# An antibody Fv against a Pseudoalteromonas VOC family protein

Target, a VOC family protein from Pseudoalteromonas: MSNPFHLSLVVPELRLSEEFYVNFLGCKKGRDTGKWIDIIFFGHQLTLHQETETMKAQSIDHFGVILEKAEWLSIIQKVEVDTLPFVLPPNEKTNDDNSESGKFIINDPAGNLIEFKFYKKSPLIIVS

Starting antibody Fv: VH: QVQLQESGAEVMKPGASVKISCKATGYSPSMIRIEWMKQRPGGGLEYIGEINMNDLKTYYNEKFKGKATFTADTSSNTAYMQLSSLTSEDSAVYYCARGVLNLKYWGQGTTLTVSS VL: DIELTQSPATLSVTPGDSVSLSCRASQSVGYYLHWYQQKSHEPPRLLIKYGTKLLSGIPSRFSGSGSGTDFTLSINSVETEDFGMYFCGQNFRSPKTFGGGTKLEIK

Co-folded model of the target and the binder:
Amino acid sequence: MSNPFHLSLVVPELRLSEEFYVNFLGCKKGRDTGKWIDIIFFGHQLTLHQETETMKAQSIDHFGVILEKAEWLSIIQKVEVDTLPFVLPPNEKTNDDNSESGKFIINDPAGNLIEFKFYKKSPLIIVS
Amino acid sequence: QVQLQESGAEVMKPGASVKISCKATGYSPSMIRIEWMKQRPGGGLEYIGEINMNDLKTYYNEKFKGKATFTADTSSNTAYMQLSSLTSEDSAVYYCARGVLNLKYWGQGTTLTVSS
Amino acid sequence: DIELTQSPATLSVTPGDSVSLSCRASQSVGYYLHWYQQKSHEPPRLLIKYGTKLLSGIPSRFSGSGSGTDFTLSINSVETEDFGMYFCGQNFRSPKTFGGGTKLEIK
Repeated sequence: MSNPFHLSLVVPELRLSEEFYVNFLGCKKGRDTGKWIDIIFFGHQLTLHQETETMKAQSIDHFGVILEKAEWLSIIQKVEVDTLPFVLPPNEKTNDDNSESGKFIINDPAGNLIEFKFYKKSPLIIVS
Repeated sequence: QVQLQESGAEVMKPGASVKISCKATGYSPSMIRIEWMKQRPGGGLEYIGEINMNDLKTYYNEKFKGKATFTADTSSNTAYMQLSSLTSEDSAVYYCARGVLNLKYWGQGTTLTVSS
Repeated sequence: DIELTQSPATLSVTPGDSVSLSCRASQSVGYYLHWYQQKSHEPPRLLIKYGTKLLSGIPSRFSGSGSGTDFTLSINSVETEDFGMYFCGQNFRSPKTFGGGTKLEIK
């Protein structure tokens, strides 16, 4: 089993962000203290903290996950059925090796950019 | 088809407590929260708070802490709101509502009248 | 708390007129502002979500625009069934809040 990635975000409304990740995207919730919660984000730990006067969100460019195409398509369907706005609409391309890839971007309620990708053939990783 | 059925109208004396129910029926695996709102005659809506029907965690608008208490019976998919220490300021219609990222489904409302 | 200020408070029109209802937030709510219709003795009915997205089954004469702090609900060619109260509500930041409403009534 690989080591899960961990990301921590500060959000303006913890309950709205929970609705988005758990109820809309279908992620499971882990610990919930009322001041912060864990989201099981596609096998990784996403921790959401309630914004306070002393704990403010910091800017990040974006984050995301690489999914199997079937799951990638299922999230697109949820977004389209609910008419949630896309930041970047789904687009697919054929790579030089005739493999397919695709991506789209949406906001979470805090305005964070979430990129969902698939690769039919994963990019090569340099291994030691 | 999601539906929310609230309990019937109540007439109460000051100082009493009342418990209003909201039974959710219909299929909606992603709609797990029941939210409560107050509407006084001729007035706008006020958010009271919410209960998560899966883990029973509650959130209260600070304005209603000590006034409202949420409970639930998950086997019957029913949420409850108890209002304590009633005063004439508690006379209103109380709604439960449900949705994901918005409030699409609303109960019919429970009218509460508090009079001496 | 985020205040939602609706204007005008009352809008008197003749069926066939086109109208715009305003909702202004005291601070940004992104697109987490929703419009509701409430007729006498009925619960609120969600019309528009995310500021601009018309719910299925709502007539296309309704539309929403805006984001952040300034939102508008428009009704193109008002019909007699449209008279009633209109509220905006935000769920971007706790506590969730609603506007005071605009009453749309027959002139």

All structures here are computer models, and every effect on binding is predicted from them rather than measured.

## CDR-H1, CDR-H2 and the light-chain tyrosines

The first mutant, H:S30T, is predicted to be about equivalent to the starting design. (H: and L: mark the antibody's heavy and light chains, each numbered sequentially; target residues have no prefix.) Serine and threonine both merely graze N23 from CDR-H1, so the added methyl group seems to have little to work with. The starting design stays.

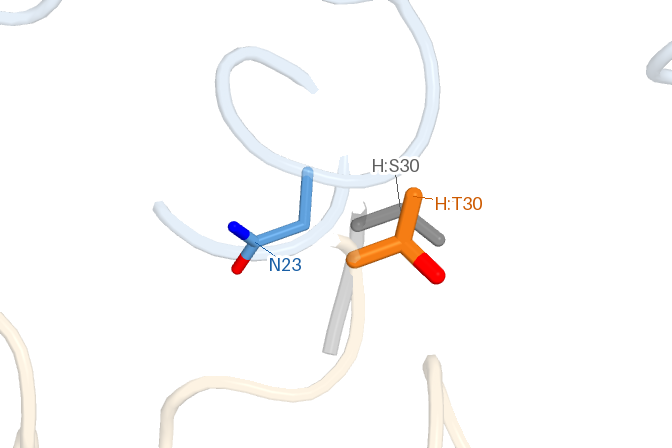
H:S30T beside target N23, with the old side chain in gray, the new one in orange and the target in blue. The close-ups each come from a single predicted structure, whose polar contacts are dashed; the text goes by what most predictions agree on, which may be fewer bonds.

The mutant with H:K57D and L:Y50W is a far weaker predicted binder than the starting design. Originally, H:K57 lies against D32, while L:Y50 hydrogen-bonds to D82 and rests against L84. Aspartate could repel D32, and tryptophan adds bulk while removing the tyrosine hydroxyl. No reliable pose emerges to test either explanation, and both mutations are dropped.

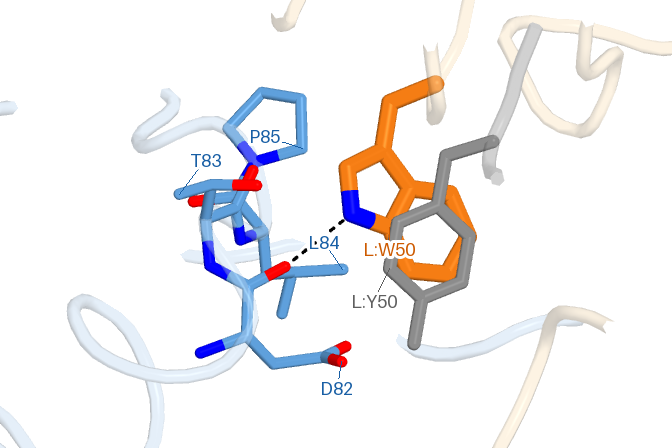
L:Y50W with target D82, T83, L84 and P85.

With H:N52I and L:Y32I, predicted binding is impaired. H:N52 only brushes E18 and K29, and isoleucine there finds no steady partner. In CDR-L1, L:Y32 touches both L16 and P109, but isoleucine keeps only P109. The smaller side chain may cover this nonpolar patch too poorly, though the heavy-chain change could also contribute. Neither is kept.

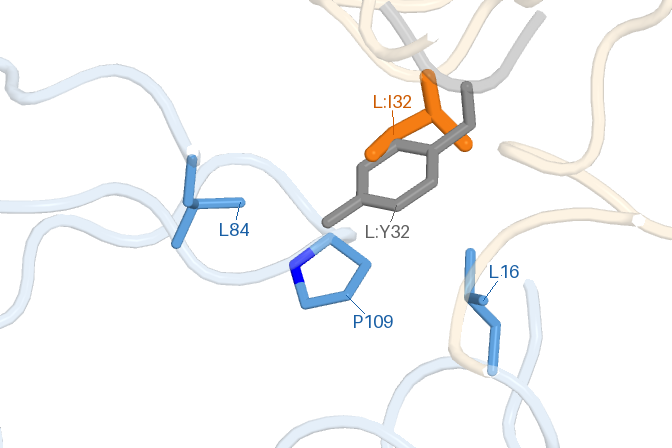
L:Y32I with target L16, L84 and P109.

## The heavy-chain loops along the target helix

One would expect the mutant with H:L101I and L:Y50N to bind far more weakly than the starting design. H:L101, in CDR-H3, nestles against the helical residues E19, F20 and F24. Isoleucine branches closer to the backbone and may fit there less well, while asparagine removes the L:Y50 ring from D82 and L84. The modelled pose is too uncertain to separate these effects, and the pair is discarded.

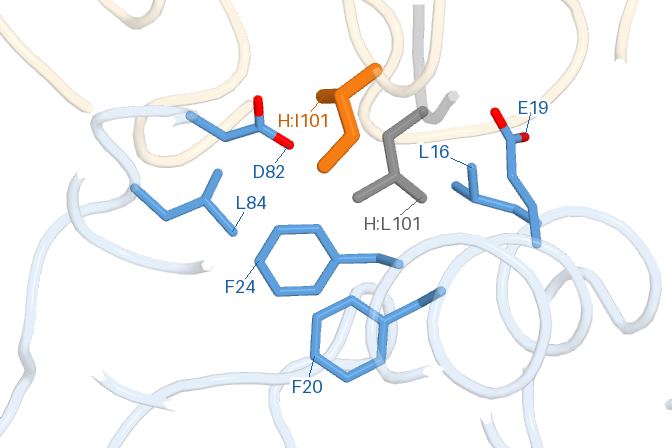
H:L101I with target L16, E19, F20 and F24.

Combining H:S30T with H:I32P gives stronger predicted binding than the starting design. H:T30 still skims N23, and H:P32 contacts N23 as the isoleucine did. Elsewhere, H:E50 settles against R15, and H:L101 and L:N91 reach L16. Since H:S30T alone made little difference, the proline is the likely cause, perhaps by restraining CDR-H1 and adjusting how the Fv sits. This becomes the best design so far, with both mutations carried forward.

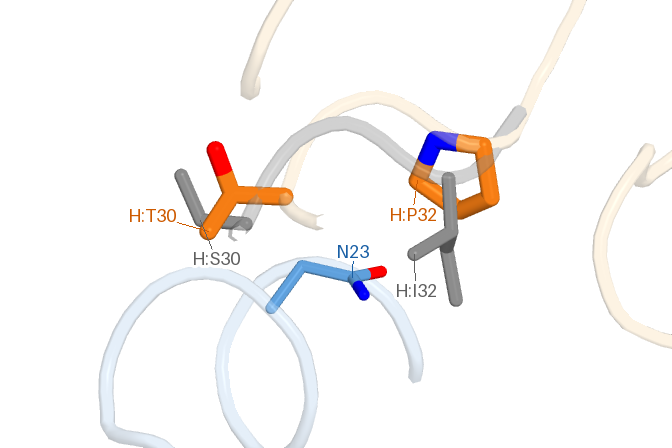
H:I32P and H:S30T with target N23.

The mutant carrying H:E50Y and H:L101H is a much weaker predicted binder than the best design so far. Before the change, H:E50 lies against R15, and H:L101 contacts L16, F20 and F24 while its backbone hydrogen-bonds to E19. Tyrosine removes a negative charge beside an arginine, and histidine brings a polar ring to a largely hydrophobic spot. Either could be costly, but the model finds no dependable pose. Both are rejected.

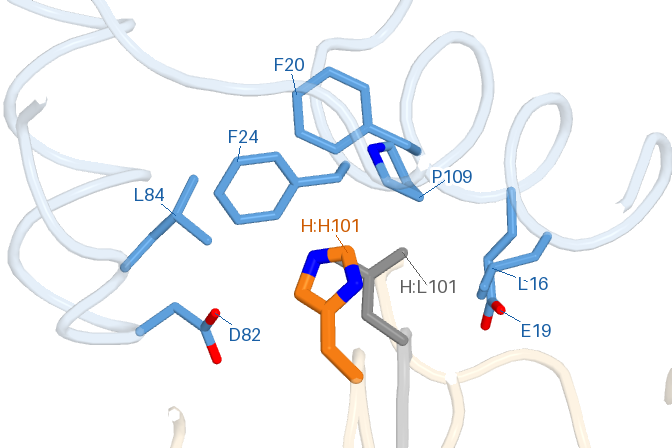
H:L101H with target L16, E19, F20 and F24.

Under H:K57H, predicted binding is roughly preserved. Histidine rests against D32 just as lysine does, which suggests that this CDR-H2 contact does not need a full positive charge. With no clear gain, H:K57 stays.

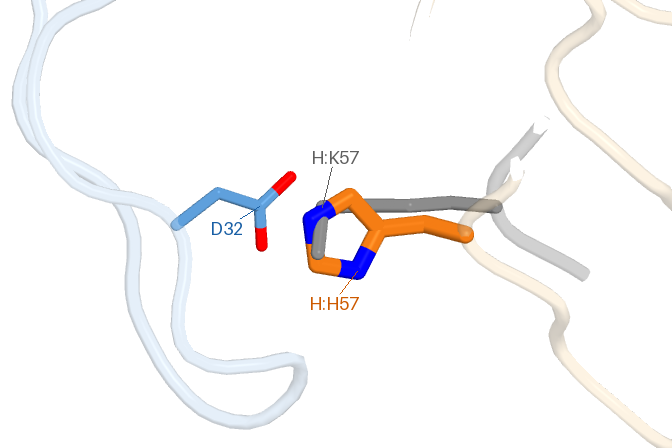
H:K57H with target D32.

The mutant with H:V100L and H:N102A would be expected to bind more tightly than the best design so far. H:V100 only just reaches E19 and F24, whereas the longer leucine lies against E19, N23 and F24. Position H:102 has no steady target contact with either side chain. Fuller coverage of the helix is a plausible explanation, although alanine could also help by altering the loop. Both mutations enter the new best design so far.

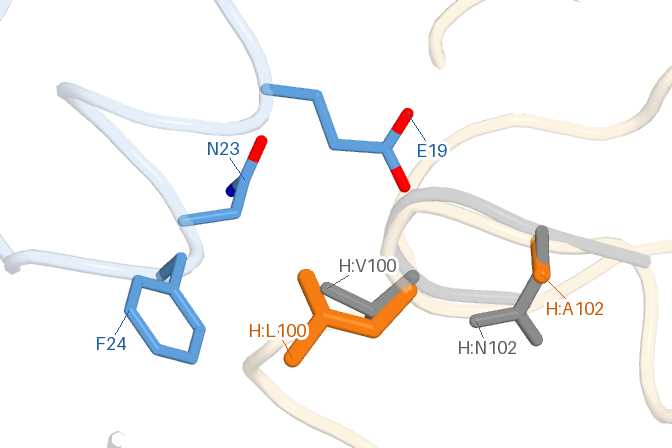
H:V100L and H:N102A with target E19, N23 and F24.

## The light-chain loops and the salt bridges

The pair L:Y50N and L:R93L is predicted to be weaker than the best design so far. L:Y50 now hydrogen-bonds to D82 and spreads across T83, L84 and P85; asparagine loses the bond and makes only glancing contact. In CDR-L3, leucine preserves the contact of L:R93 with P12 but cannot replace its salt bridge to E51. Either loss could matter, and neither mutation is retained.

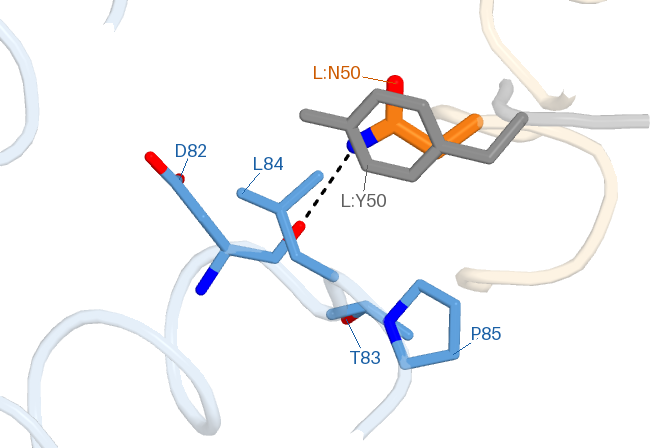
L:Y50N with target D82, T83, L84 and P85.

The mutant with H:R33H and L:K49H is a far poorer predicted binder than the best design so far. H:R33 forms a salt bridge with E18 and a hydrogen bond to N23. The framework residue L:K49 pairs with the carboxylate of D82 and hydrogen-bonds to its backbone. Histidine is shorter than either and mostly uncharged, but with no trustworthy pose, this mutant alone cannot show which change matters. It is set aside.

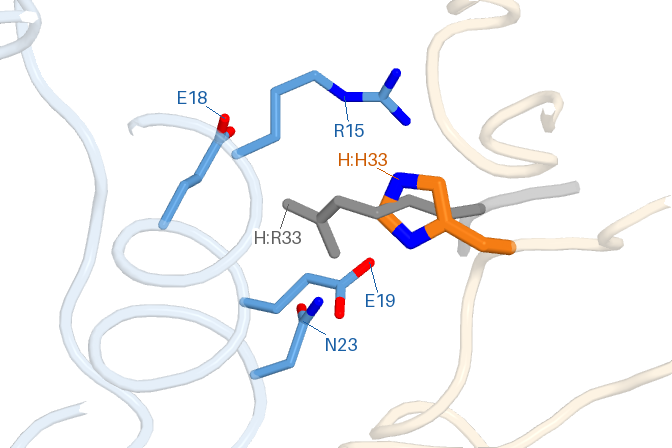
H:R33H with target R15, E18, E19 and N23.

With L:Y31N and L:R93Q, predicted binding is severely impaired. The ring of L:Y31 covers L84, P85 and N107, while asparagine only brushes P85. Glutamine at L:93 keeps P12 but, like leucine, gives up the E51 salt bridge. Lost aromatic coverage and lost charge pairing may both contribute, and the original residues stay.

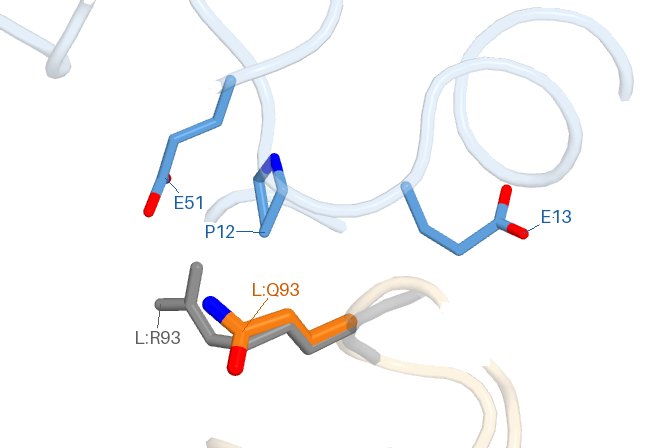
L:R93Q with target P12, E13 and E51.

One would expect the mutant with H:R33L and L:K96N to bind about as tightly as the best design so far. Leucine abandons the arginine's bonds to E18 and N23 and just grazes E19. Position L:96 trades a faint contact with E13 for a faint one with R15. Meanwhile, R15 gains a hydrogen bond from H:Y47 and a salt bridge with H:E50, which may compensate. H:R33 thus looks more replaceable than its contacts suggest, but neither mutation is adopted.

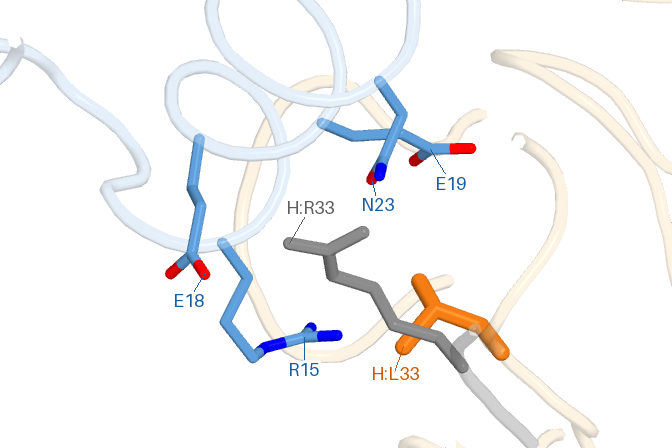
H:R33L with target R15, E18, E19 and N23.

## The nonpolar patch and its acidic neighbors

L:Y32W is predicted to be stronger than the best design so far. Tryptophan keeps the tyrosine's contacts with L16 and P109 and extends to L84. The larger ring probably buries more of this nonpolar patch, consistent with the reduced coverage seen with isoleucine. As the only change, it earns the credit and is carried forward.

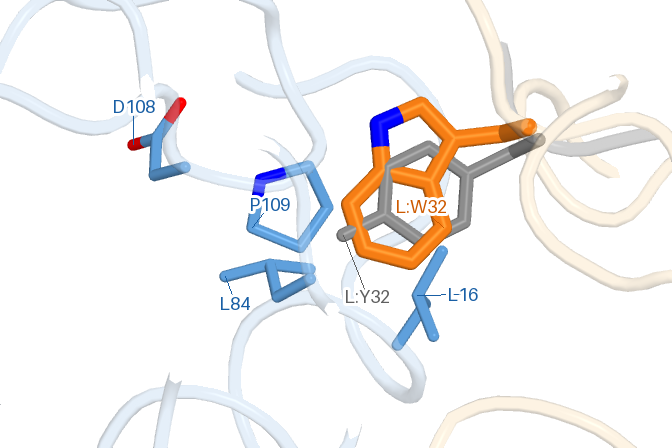
L:Y32W with target L16, L84, D108 and P109.

The mutant with H:R33M and L:K49S is a much weaker predicted binder than the best design so far. Methionine retains contact with E19 but loses the bonds to E18 and N23. Serine gives up every interaction of L:K49 with D82 and only skims T83, and the salt bridge between H:D55 and K29 also disappears. Because leucine was tolerated at H:33, suspicion falls mainly on losing the lysine. Both mutations are dropped.

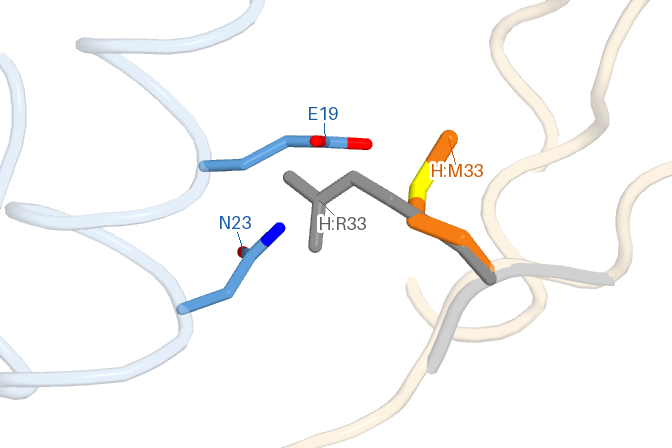
H:R33M with target E19 and N23, the old binder laid onto the new pose.

With H:R33H alone, predicted binding is essentially preserved. Histidine stays against E19 and loses the bonds to E18 and N23, while H:N52 picks up a hydrogen bond to E18. This tolerance points to L:K49H as the likelier problem in the earlier double-histidine mutant. H:R33 is retained.

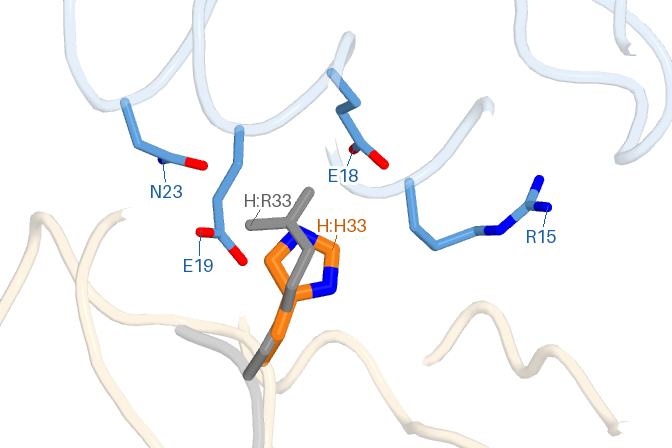
H:R33H with target R15, E18, E19 and N23.

## The complete interface

The best design overall carries H:S30T, H:I32P, H:V100L, H:N102A and L:Y32W. It has a confidently modelled interface and is predicted to bind far better than the starting design.

Final sequence: VH: QVQLQESGAEVMKPGASVKISCKATGYSPTMPRIEWMKQRPGGGLEYIGEINMNDLKTYYNEKFKGKATFTADTSSNTAYMQLSSLTSEDSAVYYCARGLLALKYWGQGTTLTVSS VL: DIELTQSPATLSVTPGDSVSLSCRASQSVGYWLHWYQQKSHEPPRLLIKYGTKLLSGIPSRFSGSGSGTDFTLSINSVETEDFGMYFCGQNFRSPKTFGGGTKLEIK

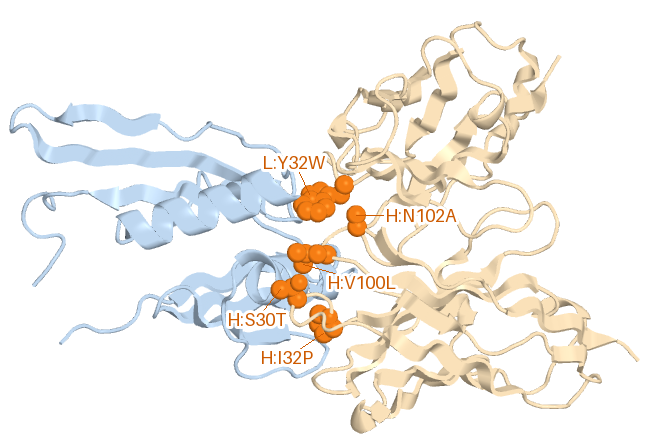
The final complex, with the target in pale blue, the binder in pale orange and the side chains that differ from the start as orange spheres.

The predictions favor broad hydrophobic coverage of this target: leucines at H:100 and H:101 against the helix bearing E19, F20, N23 and F24, and tryptophan at L:32 across L16, L84 and P109. Proline at H:32, tested alongside H:T30, suits the contact with N23. Tyrosines at L:31 and L:50 appear to suit the L84–P85 loop.

Among charged contacts, the predictions most clearly favor L:K49 paired with D82, and more tentatively L:R93 with E51 and H:E50 beside R15. Positions H:33 and H:57 tolerate some substitution. The changes to avoid are shrinking the light-chain aromatics, replacing L:Y50 or H:L101, and removing the charge at L:49 or L:93, although each of these warnings rests on mutants with a second change.